Fitting a minibinder to the charged cleft of adenylyl-sulfate kinase

A site rich in lysine and arginine invites a partner bearing carboxylates, but charged groups give up their water reluctantly and must be placed well to repay the cost. The site considered here, on adenylyl-sulfate kinase from Penicillium chrysogenum, complicates the problem by mixing its basic residues with acidic ones, hydrophobic patches and loops with accessible backbone. A binder has to meet all of these within a few turns of helix.

The target sequence: MSTNITFHASALTRSERTELRNQRGLTIWLTGLSASGKSTLAVELEHQLVRDRRVHAYRLDGDNIRFGLNKDLGFSEADRNENIRRIAEVAKLFADSNSIAITSFISPYRKDRDTARQLHEVATPGEETGLPFVEVYVDVPVEVAEQRDPKGLYKKAREGVIKEFTGISAPYEAPANPEVHVKNYELPVQDAVKQIIDYLDTKGYLPAKKE

The starting binder, 67 residues long: QVFTSLEDIAAYLEDLYDEQPEKDEKDKKYLKSVIDFIKFLLNNGNLDDDDRYEAENMAESAIKAFQ

Co-folded model of the target and the binder:
Amino acid sequence: MSTNITFHASALTRSERTELRNQRGLTIWLTGLSASGKSTLAVELEHQLVRDRRVHAYRLDGDNIRFGLNKDLGFSEADRNENIRRIAEVAKLFADSNSIAITSFISPYRKDRDTARQLHEVATPGEETGLPFVEVYVDVPVEVAEQRDPKGLYKKAREGVIKEFTGISAPYEAPANPEVHVKNYELPVQDAVKQIIDYLDTKGYLPAKKE
Amino acid sequence: QVFTSLEDIAAYLEDLYDEQPEKDEKDKKYLKSVIDFIKFLLNNGNLDDDDRYEAENMAESAIKAFQ
């Protein structure tokens, strides 16, 4: 017997929520190599959105999700892929409720990021449009990441004991068409966040800035 | 098996290492290097989602090589 699951459109439309809340929902999905500065950027971005722009934004922390929602997942590749899939579903629910979801998961494969994007951008039944998905490529060349090596991970891998680590043994598929491309080896964190916020303002995703 | 922490993963790998003295030396070296890397991460104290992803990937790879 097949499972019968019916989608139920909300009685309160997204446009009504937007008008009442004076805020649009969206997901900001940061991706990049290990040691690219994604986490620092995501933390500062959340800080400025909440404190300076006074919008509802929430950073989805992978450890917090693993502690609760995803506590049933192990560490296999299949479980890691399912973790990303569930995070994308949660992010969509935040966005659909007129919040800004922020993720800074490494998410190395285009397939997984494109699936998360499709999940947002395809309109749900009862809505005329999908939700914005802002892919932010936090771009640091591997050579620069190795020189910076703030946690000593690349050094430990090079010492010959961790040859299979390096991020080289596991592929990273850079976004082909990110909404924001942050060259995080050339910018202070404040300027990188400004680049993201300027994009959001240009797209009309944020309420008018208060003086 | 479901592991909620890197400490649990490291402990499991250490048990695996200790219980199979006759395993191929190359596979034991790889398993040992993964254990050492995870302990290095734990000693750093600033774990993030990338660190956990890499450690989990390496642990799975080491276990598969041991089987």

All structures described here are predictions, and the designs are ranked by a computational score, not by experiment.

At the start, the binder's third helix supplies most of the charge pairing. Its Asp50, Asp51, Glu56 and Glu60 form salt bridges with the target's Lys38, Lys151, Arg66 and Arg80, respectively. On one flank, binder residues Phe3, Ile9, Ala59 and Ile63 gather around target Phe75. On the other, the second helix lays Phe37 and Phe40 against the target surface around Leu153. Each trial was made on the best design so far and compared with it.

The first edit replaced binder Met58, which packed against target Ile162 from the third helix, with asparagine.

Asparagine kept the contact with Ile162, added packing on target Glu164 and formed hydrogen bonds to the backbone of Lys163 and Glu164. Although the second helix lost some contacts, the design ranked better and was kept. A short amide can both donate and accept hydrogen bonds, which probably suits the peptide groups of this loop better than a thioether does.

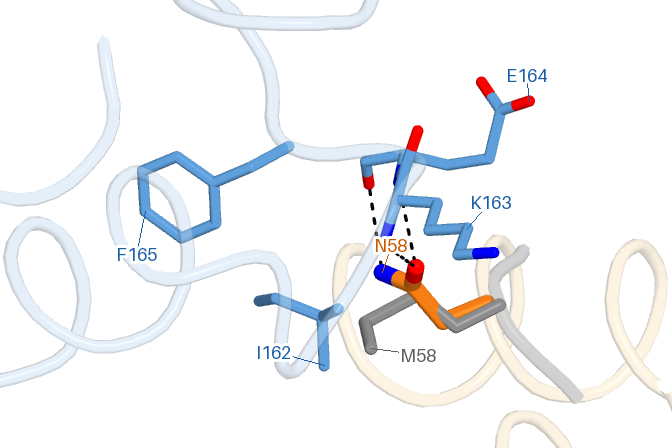
Methionine and asparagine at binder position 58 beside target residues Ile162 to Phe165; in all close-ups the old side chain is gray, the new one orange and the target's residues blue. These views use one predicted model apiece and draw its polar contacts as dashes; some don't hold up in repeat predictions, and the text doesn't count them.

Next, binder Glu56 became leucine and Glu60 became lysine. Besides pairing with arginines, both glutamates had packed on target Phe75, and Glu60 had hydrogen-bonded to the backbone of target Glu77.

No confident pose emerged, and the design ranked worse. Leucine cannot pair with target Arg66, and lysine would bring a like charge toward Arg80. Either change could be responsible.

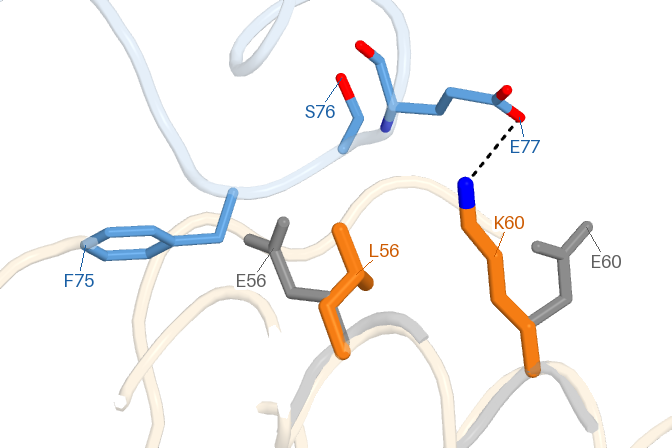
Binder positions 56 and 60 with target Phe75, Ser76 and Glu77, the old binder laid onto the new pose.

The third trial shortened binder Glu56 to aspartate and substituted threonine for Phe37, whose ring lay against target Leu153, Lys156 and Ile162.

Aspartate preserved the salt bridge to Arg66 and the packing on Phe75. Threonine reached only Ile162, and binder Phe40 lost its contacts with Leu153 and Lys156. The design ranked worse. Threonine is small, polar and a relatively poor helix former, which makes it a plausible cause, though the paired edit leaves that unproven.

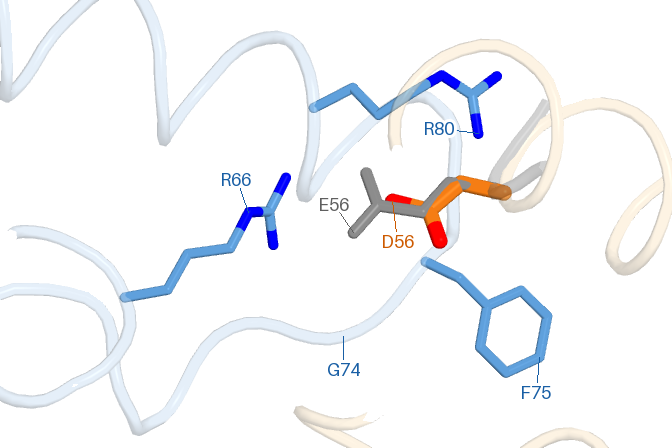
Glutamate and aspartate at binder position 56, with target Arg66, Gly74, Phe75 and Arg80.

Three scattered binder positions then changed together. Phe3 in the amino-terminal loop became serine, Ser33 in the second helix became histidine, and Asp51 in the third became glutamine.

Ser3 left target Phe75 and made hydrogen bonds with Arg66 and the backbone of Lys71. His33 met target Gly160 in place of Val161, while Gln51 packed on target Leu153. Target Lys151 lost its salt bridges to both positions 48 and 51 of the binder. This variant ranked worse, suggesting that the new hydrogen bonds did not make up for the lost ion pairs and hydrophobic cover.

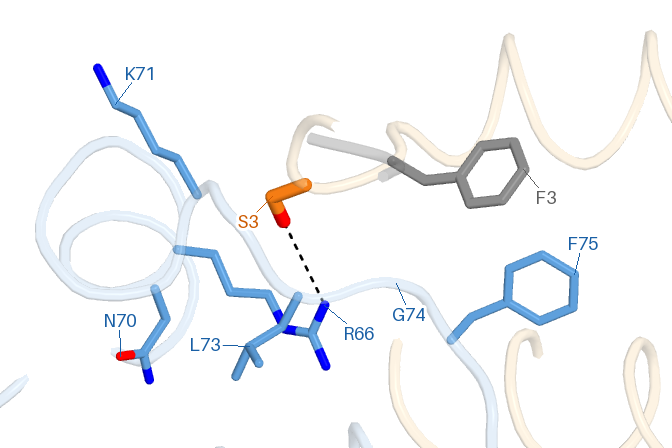
Phenylalanine and serine at binder position 3, with target Arg66, Asn70, Lys71, Leu73, Gly74 and Phe75.

Another combination put methionine in place of binder Phe37, glutamine in place of Arg52 and tyrosine in place of Asn58. Arg52, in the third helix, had been lying against the similarly charged target Arg66.

The design had no confident pose and ranked worse. Glutamine might be expected to relieve repulsion between the arginines, but any such benefit cannot be separated from the changes at 37 and 58, the latter of which removed the amide bonded to the target's backbone.

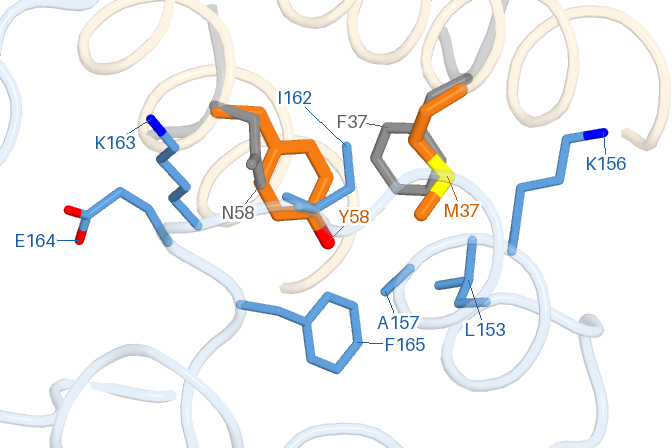
The substitutions at binder positions 37 and 58, with target Leu153, Lys156, Ala157 and Ile162 to Phe165.

Binder Asp48, in the loop leading into the third helix, was then changed alone to tyrosine. It had formed a salt bridge with target Lys151.

The tyrosine barely touched the lysine, and the design ranked worse despite new contacts between binder Asp50 and target Ile106. An aromatic ring can interact favorably with a cation, but here it apparently offered little in exchange for the negative charge.

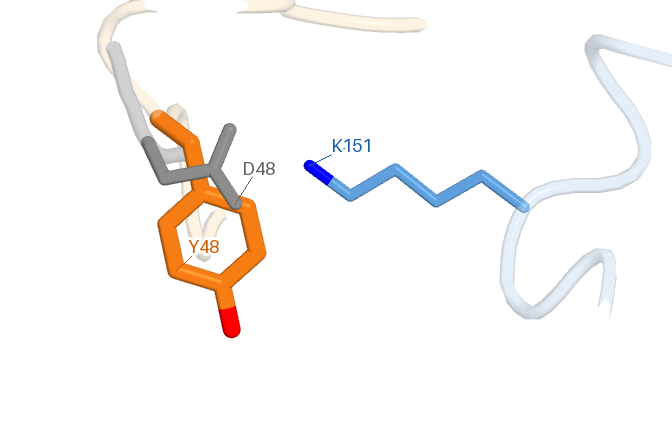
Aspartate and tyrosine at binder position 48 beside target Lys151.

The seventh trial returned to binder Phe37, replacing it with leucine.

Of these target residues, leucine packed only on Lys156. Binder Phe40 again lost its packing on Leu153 and Lys156, while binder Asn57 gained a contact with target Glu164. The design ranked better and was carried forward. The contacts do not readily explain this, since the threonine variant suffered similar losses. Leucine may fit well because it is hydrophobic, favors a helix and takes less room than a ring.

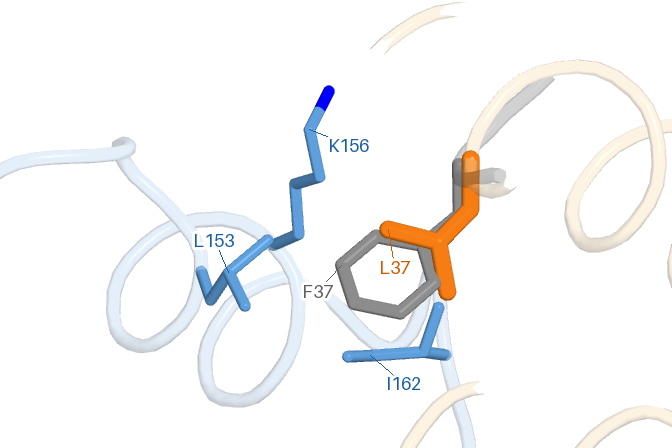
Phenylalanine and leucine at binder position 37, with target Leu153, Lys156 and Ile162.

Binder Lys23, in the loop between the first two helices and without a steady target contact, was next changed to isoleucine.

Isoleucine made no steady contact either, although elsewhere binder Phe3 began to pack on target Gly74. The design ranked slightly better and was retained, with no clear explanation at the interface.

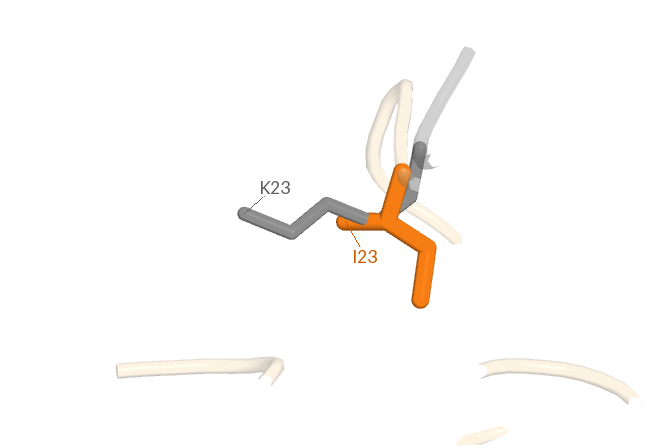
Lysine and isoleucine at binder position 23, with no target residue close enough to be drawn.

The change from binder Glu56 to aspartate was then repeated, this time alongside threonine in place of Ser5, a loop residue with no lasting contact of its own.

Asp56 held on to Arg66 and Phe75 and also packed against Arg80. Thr5 reached target Phe67, and binder Thr4 hydrogen-bonded to the backbone of target Lys71, while binder Arg52 lost a salt bridge to target Asp63. The pair ranked slightly better and was adopted. Neither edit can claim the gain, but the shorter acid is evidently tolerated, which adds to the suspicion on Thr37 in the third trial.

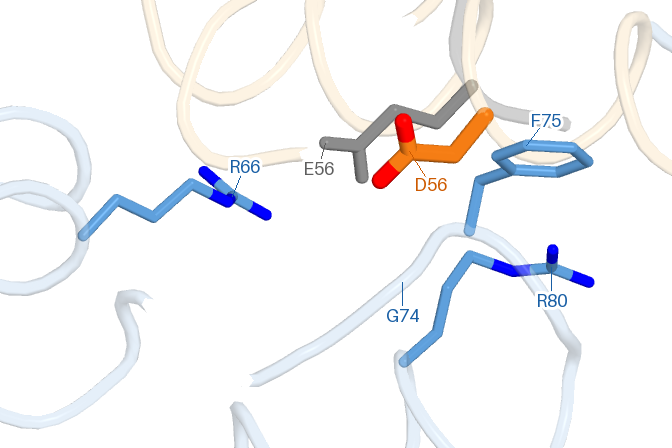
The two acidic side chains at binder position 56 among target Arg66, Gly74, Phe75 and Arg80.

In the second helix, binder Tyr30, packed against target Ile162 and Lys163, was replaced with glutamate.

Glutamate touched Lys163 without forming a salt bridge and lost Ile162. Contacts made by binder Thr4 and Thr5 also shifted, and the design ranked worse. A nearby lysine does not guarantee an acid a partner, and this patch seems to prefer a broad ring over the isoleucine and the lysine's hydrocarbon stem.

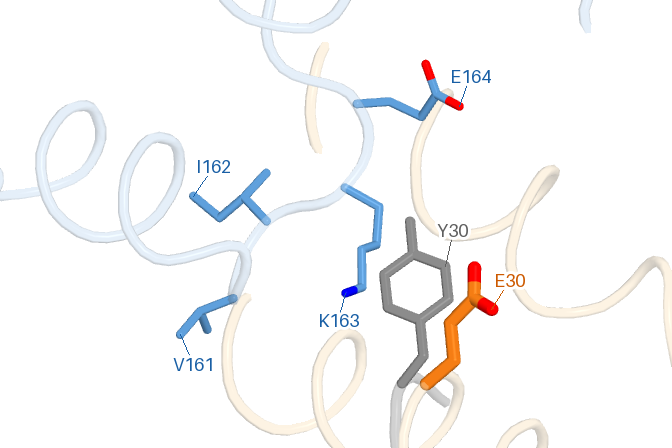
Tyrosine and glutamate at binder position 30, with target residues Val161 to Glu164.

Binder Phe3, now resting on target Gly74 and Phe75, was then exchanged for methionine.

Methionine still packed on Phe75, and binder Thr4 gained contacts with target Asp72 and Leu73 as a few others lapsed. The ranking was about the same, so phenylalanine stayed. Nonpolar contact appears sufficient here, with no need for an aromatic ring.

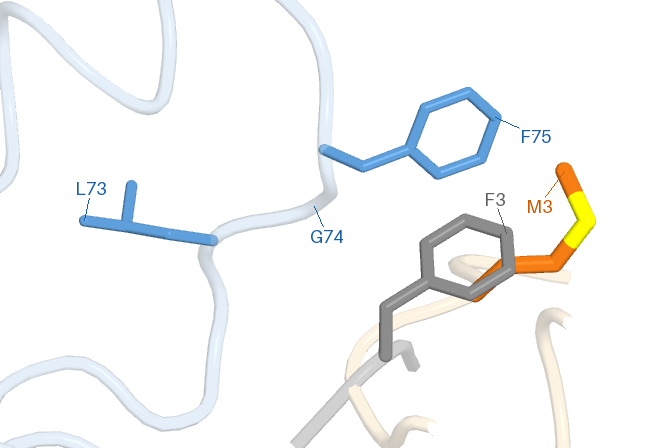
Phenylalanine and methionine at binder position 3, with target Leu73, Gly74 and Phe75.

The twelfth trial changed binder Asn58 to tyrosine with no accompanying edit.

The prediction gave no confident pose, and the design ranked far worse. Flexible methionine had been accommodated here and asparagine preferred, so the likely difficulty is a large, rigid ring that neither fits against the loop nor reproduces the amide's hydrogen bonds. This substitution may also have been enough to unsettle the fifth trial.

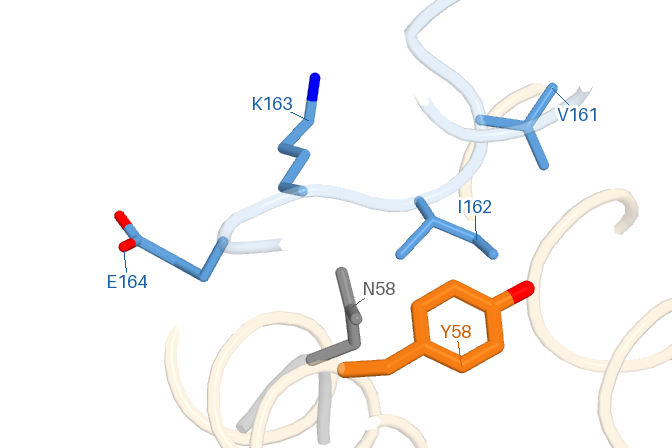
Asparagine and tyrosine at binder position 58, with target residues Val161 to Glu164.

Three acids of the binder's third helix were then altered: Asp49 to tryptophan, Asp56 to tyrosine and Glu60 to aspartate. Asp49 had packed on target Gly62 and Phe105 and bonded to the backbone of Gly62 and Asp63, despite the like charges of target Asp61 and Asp63.

This design also lacked a confident pose and ranked far worse. Crowding by the rings, loss of charge near Arg66 and a shorter reach toward Arg80 are all possible causes that the trial cannot distinguish.

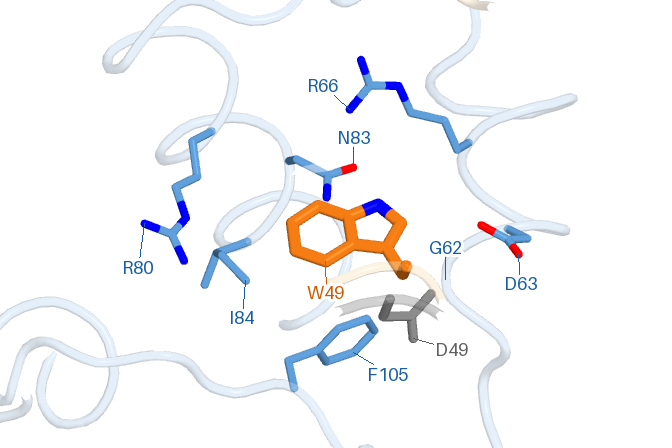
Aspartate and tryptophan at binder position 49, with target Gly62, Asp63, Arg66, Arg80, Asn83, Ile84 and Phe105.

Binder Leu47, a loop residue that only grazed target Asp63 and Lys151, was next replaced with histidine.

Histidine made the same slight contacts. The design ranked about the same and was not adopted, a result consistent with a peripheral position where the target asks little of the side chain.

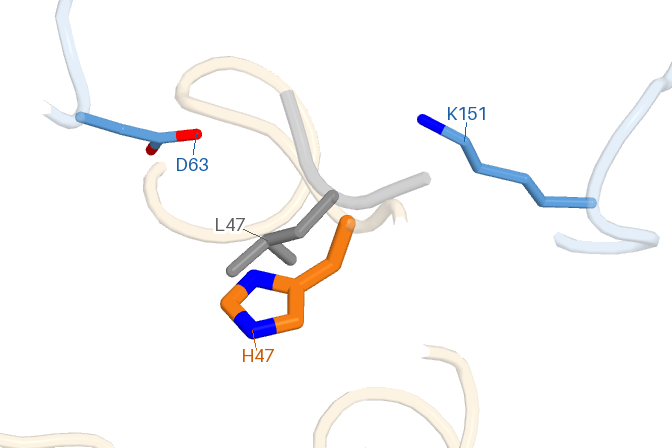
Leucine and histidine at binder position 47, with target Asp63 and Lys151.

Binder Glu54 was then trimmed to alanine. From the third helix it had packed on target Phe165 and Thr166 and hydrogen-bonded to both the side chain and backbone of the threonine.

Alanine retained only the packing on Phe165, and the design ranked worse. The lost hydrogen bonds are the probable reason, as a carboxylate can be well served by neutral donors even without a salt bridge.

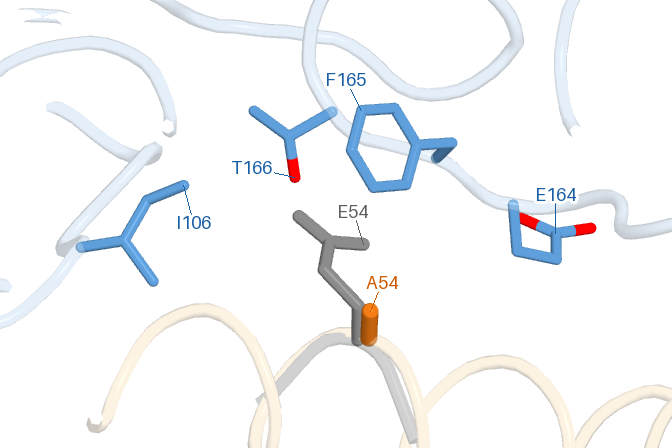
Glutamate and alanine at binder position 54, with target Ile106, Glu164, Phe165 and Thr166.

In the sixteenth trial, binder Val2 and Phe3 both became proline, and Asn57 became leucine. Val2 had barely touched target Lys71, whereas Asn57, in the third helix, had packed on target Arg80 and Glu164 and hydrogen-bonded to the arginine.

Leucine gave up the hydrogen bond but kept the packing. Pro2 made no steady contact, and Pro3 rested on target Phe75. Binder Asp49 gained a salt bridge with target Arg66 and was no longer close to Asp61, though it lost its hydrogen bond to Gly62. The design ranked better. Leucine may suit the helix and the hydrocarbon portions of its charged neighbors, and the prolines may stiffen the terminus, but no variant separates these effects.

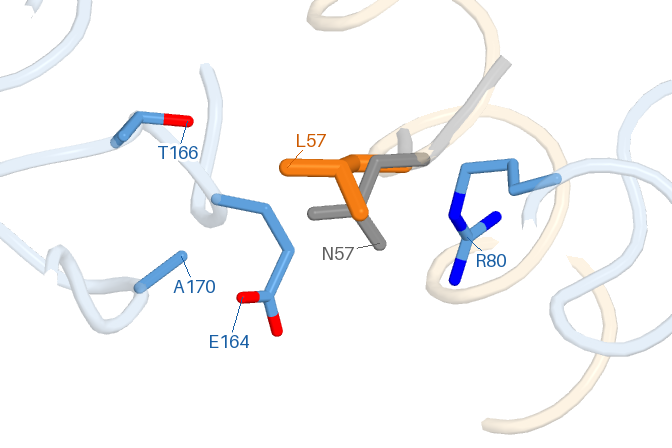
Asparagine and leucine at binder position 57, with target Arg80, Glu164, Thr166 and Ala170.

This design was the best overall, ranking far better than the start and having a confidently predicted interface.

Its sequence: QPPTTLEDIAAYLEDLYDEQPEIDEKDKKYLKSVIDLIKFLLNNGNLDDDDRYEADLNAESAIKAFQ

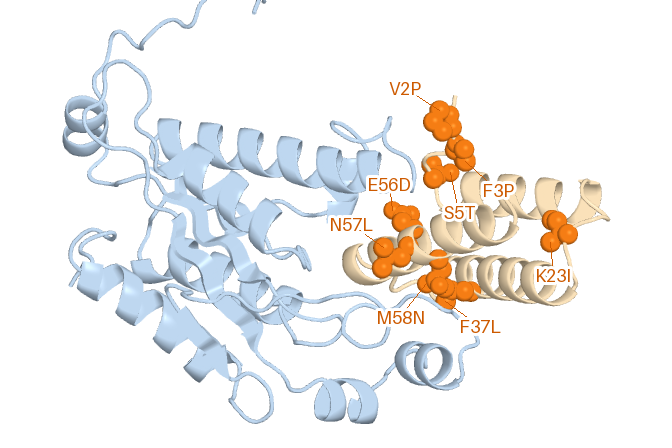
The final complex, with the target pale blue, the binder pale orange and the side chains that differ from the start as orange spheres.

Against this target, the predictions favor an acidic third helix with a partner for each key carboxylate. Binder Asp49 and an acid of either length at 56 meet target Arg66, Asp50 meets Lys38, Asp51 meets Lys151, and Glu60 meets Arg80. The clearest evidence from single edits supports a small amide at binder position 58 for the backbone of target Lys163 and Glu164, and glutamate at 54 for target Thr166. Aspartate was also preferred to tyrosine at binder position 48, although its salt bridge is absent from the final structure.

Around this polar center, the favored binder offers nonpolar surface: Pro3, Ile9, Tyr12, Ala59 and Ile63 around target Phe75, Tyr30 and Leu37 against target Ile162, and Tyr53 and Leu57 along target Arg80. Several of these, like Asp50, were never varied and are supported by their contacts alone. Binder position 3 accepts different nonpolar shapes, and positions 23 and 47 appear permissive. The predictions disfavor a bulky ring at 58, an acid at 30, truncation at 54, and combinations that strip carboxylates from the face presented to the target's arginines and lysines.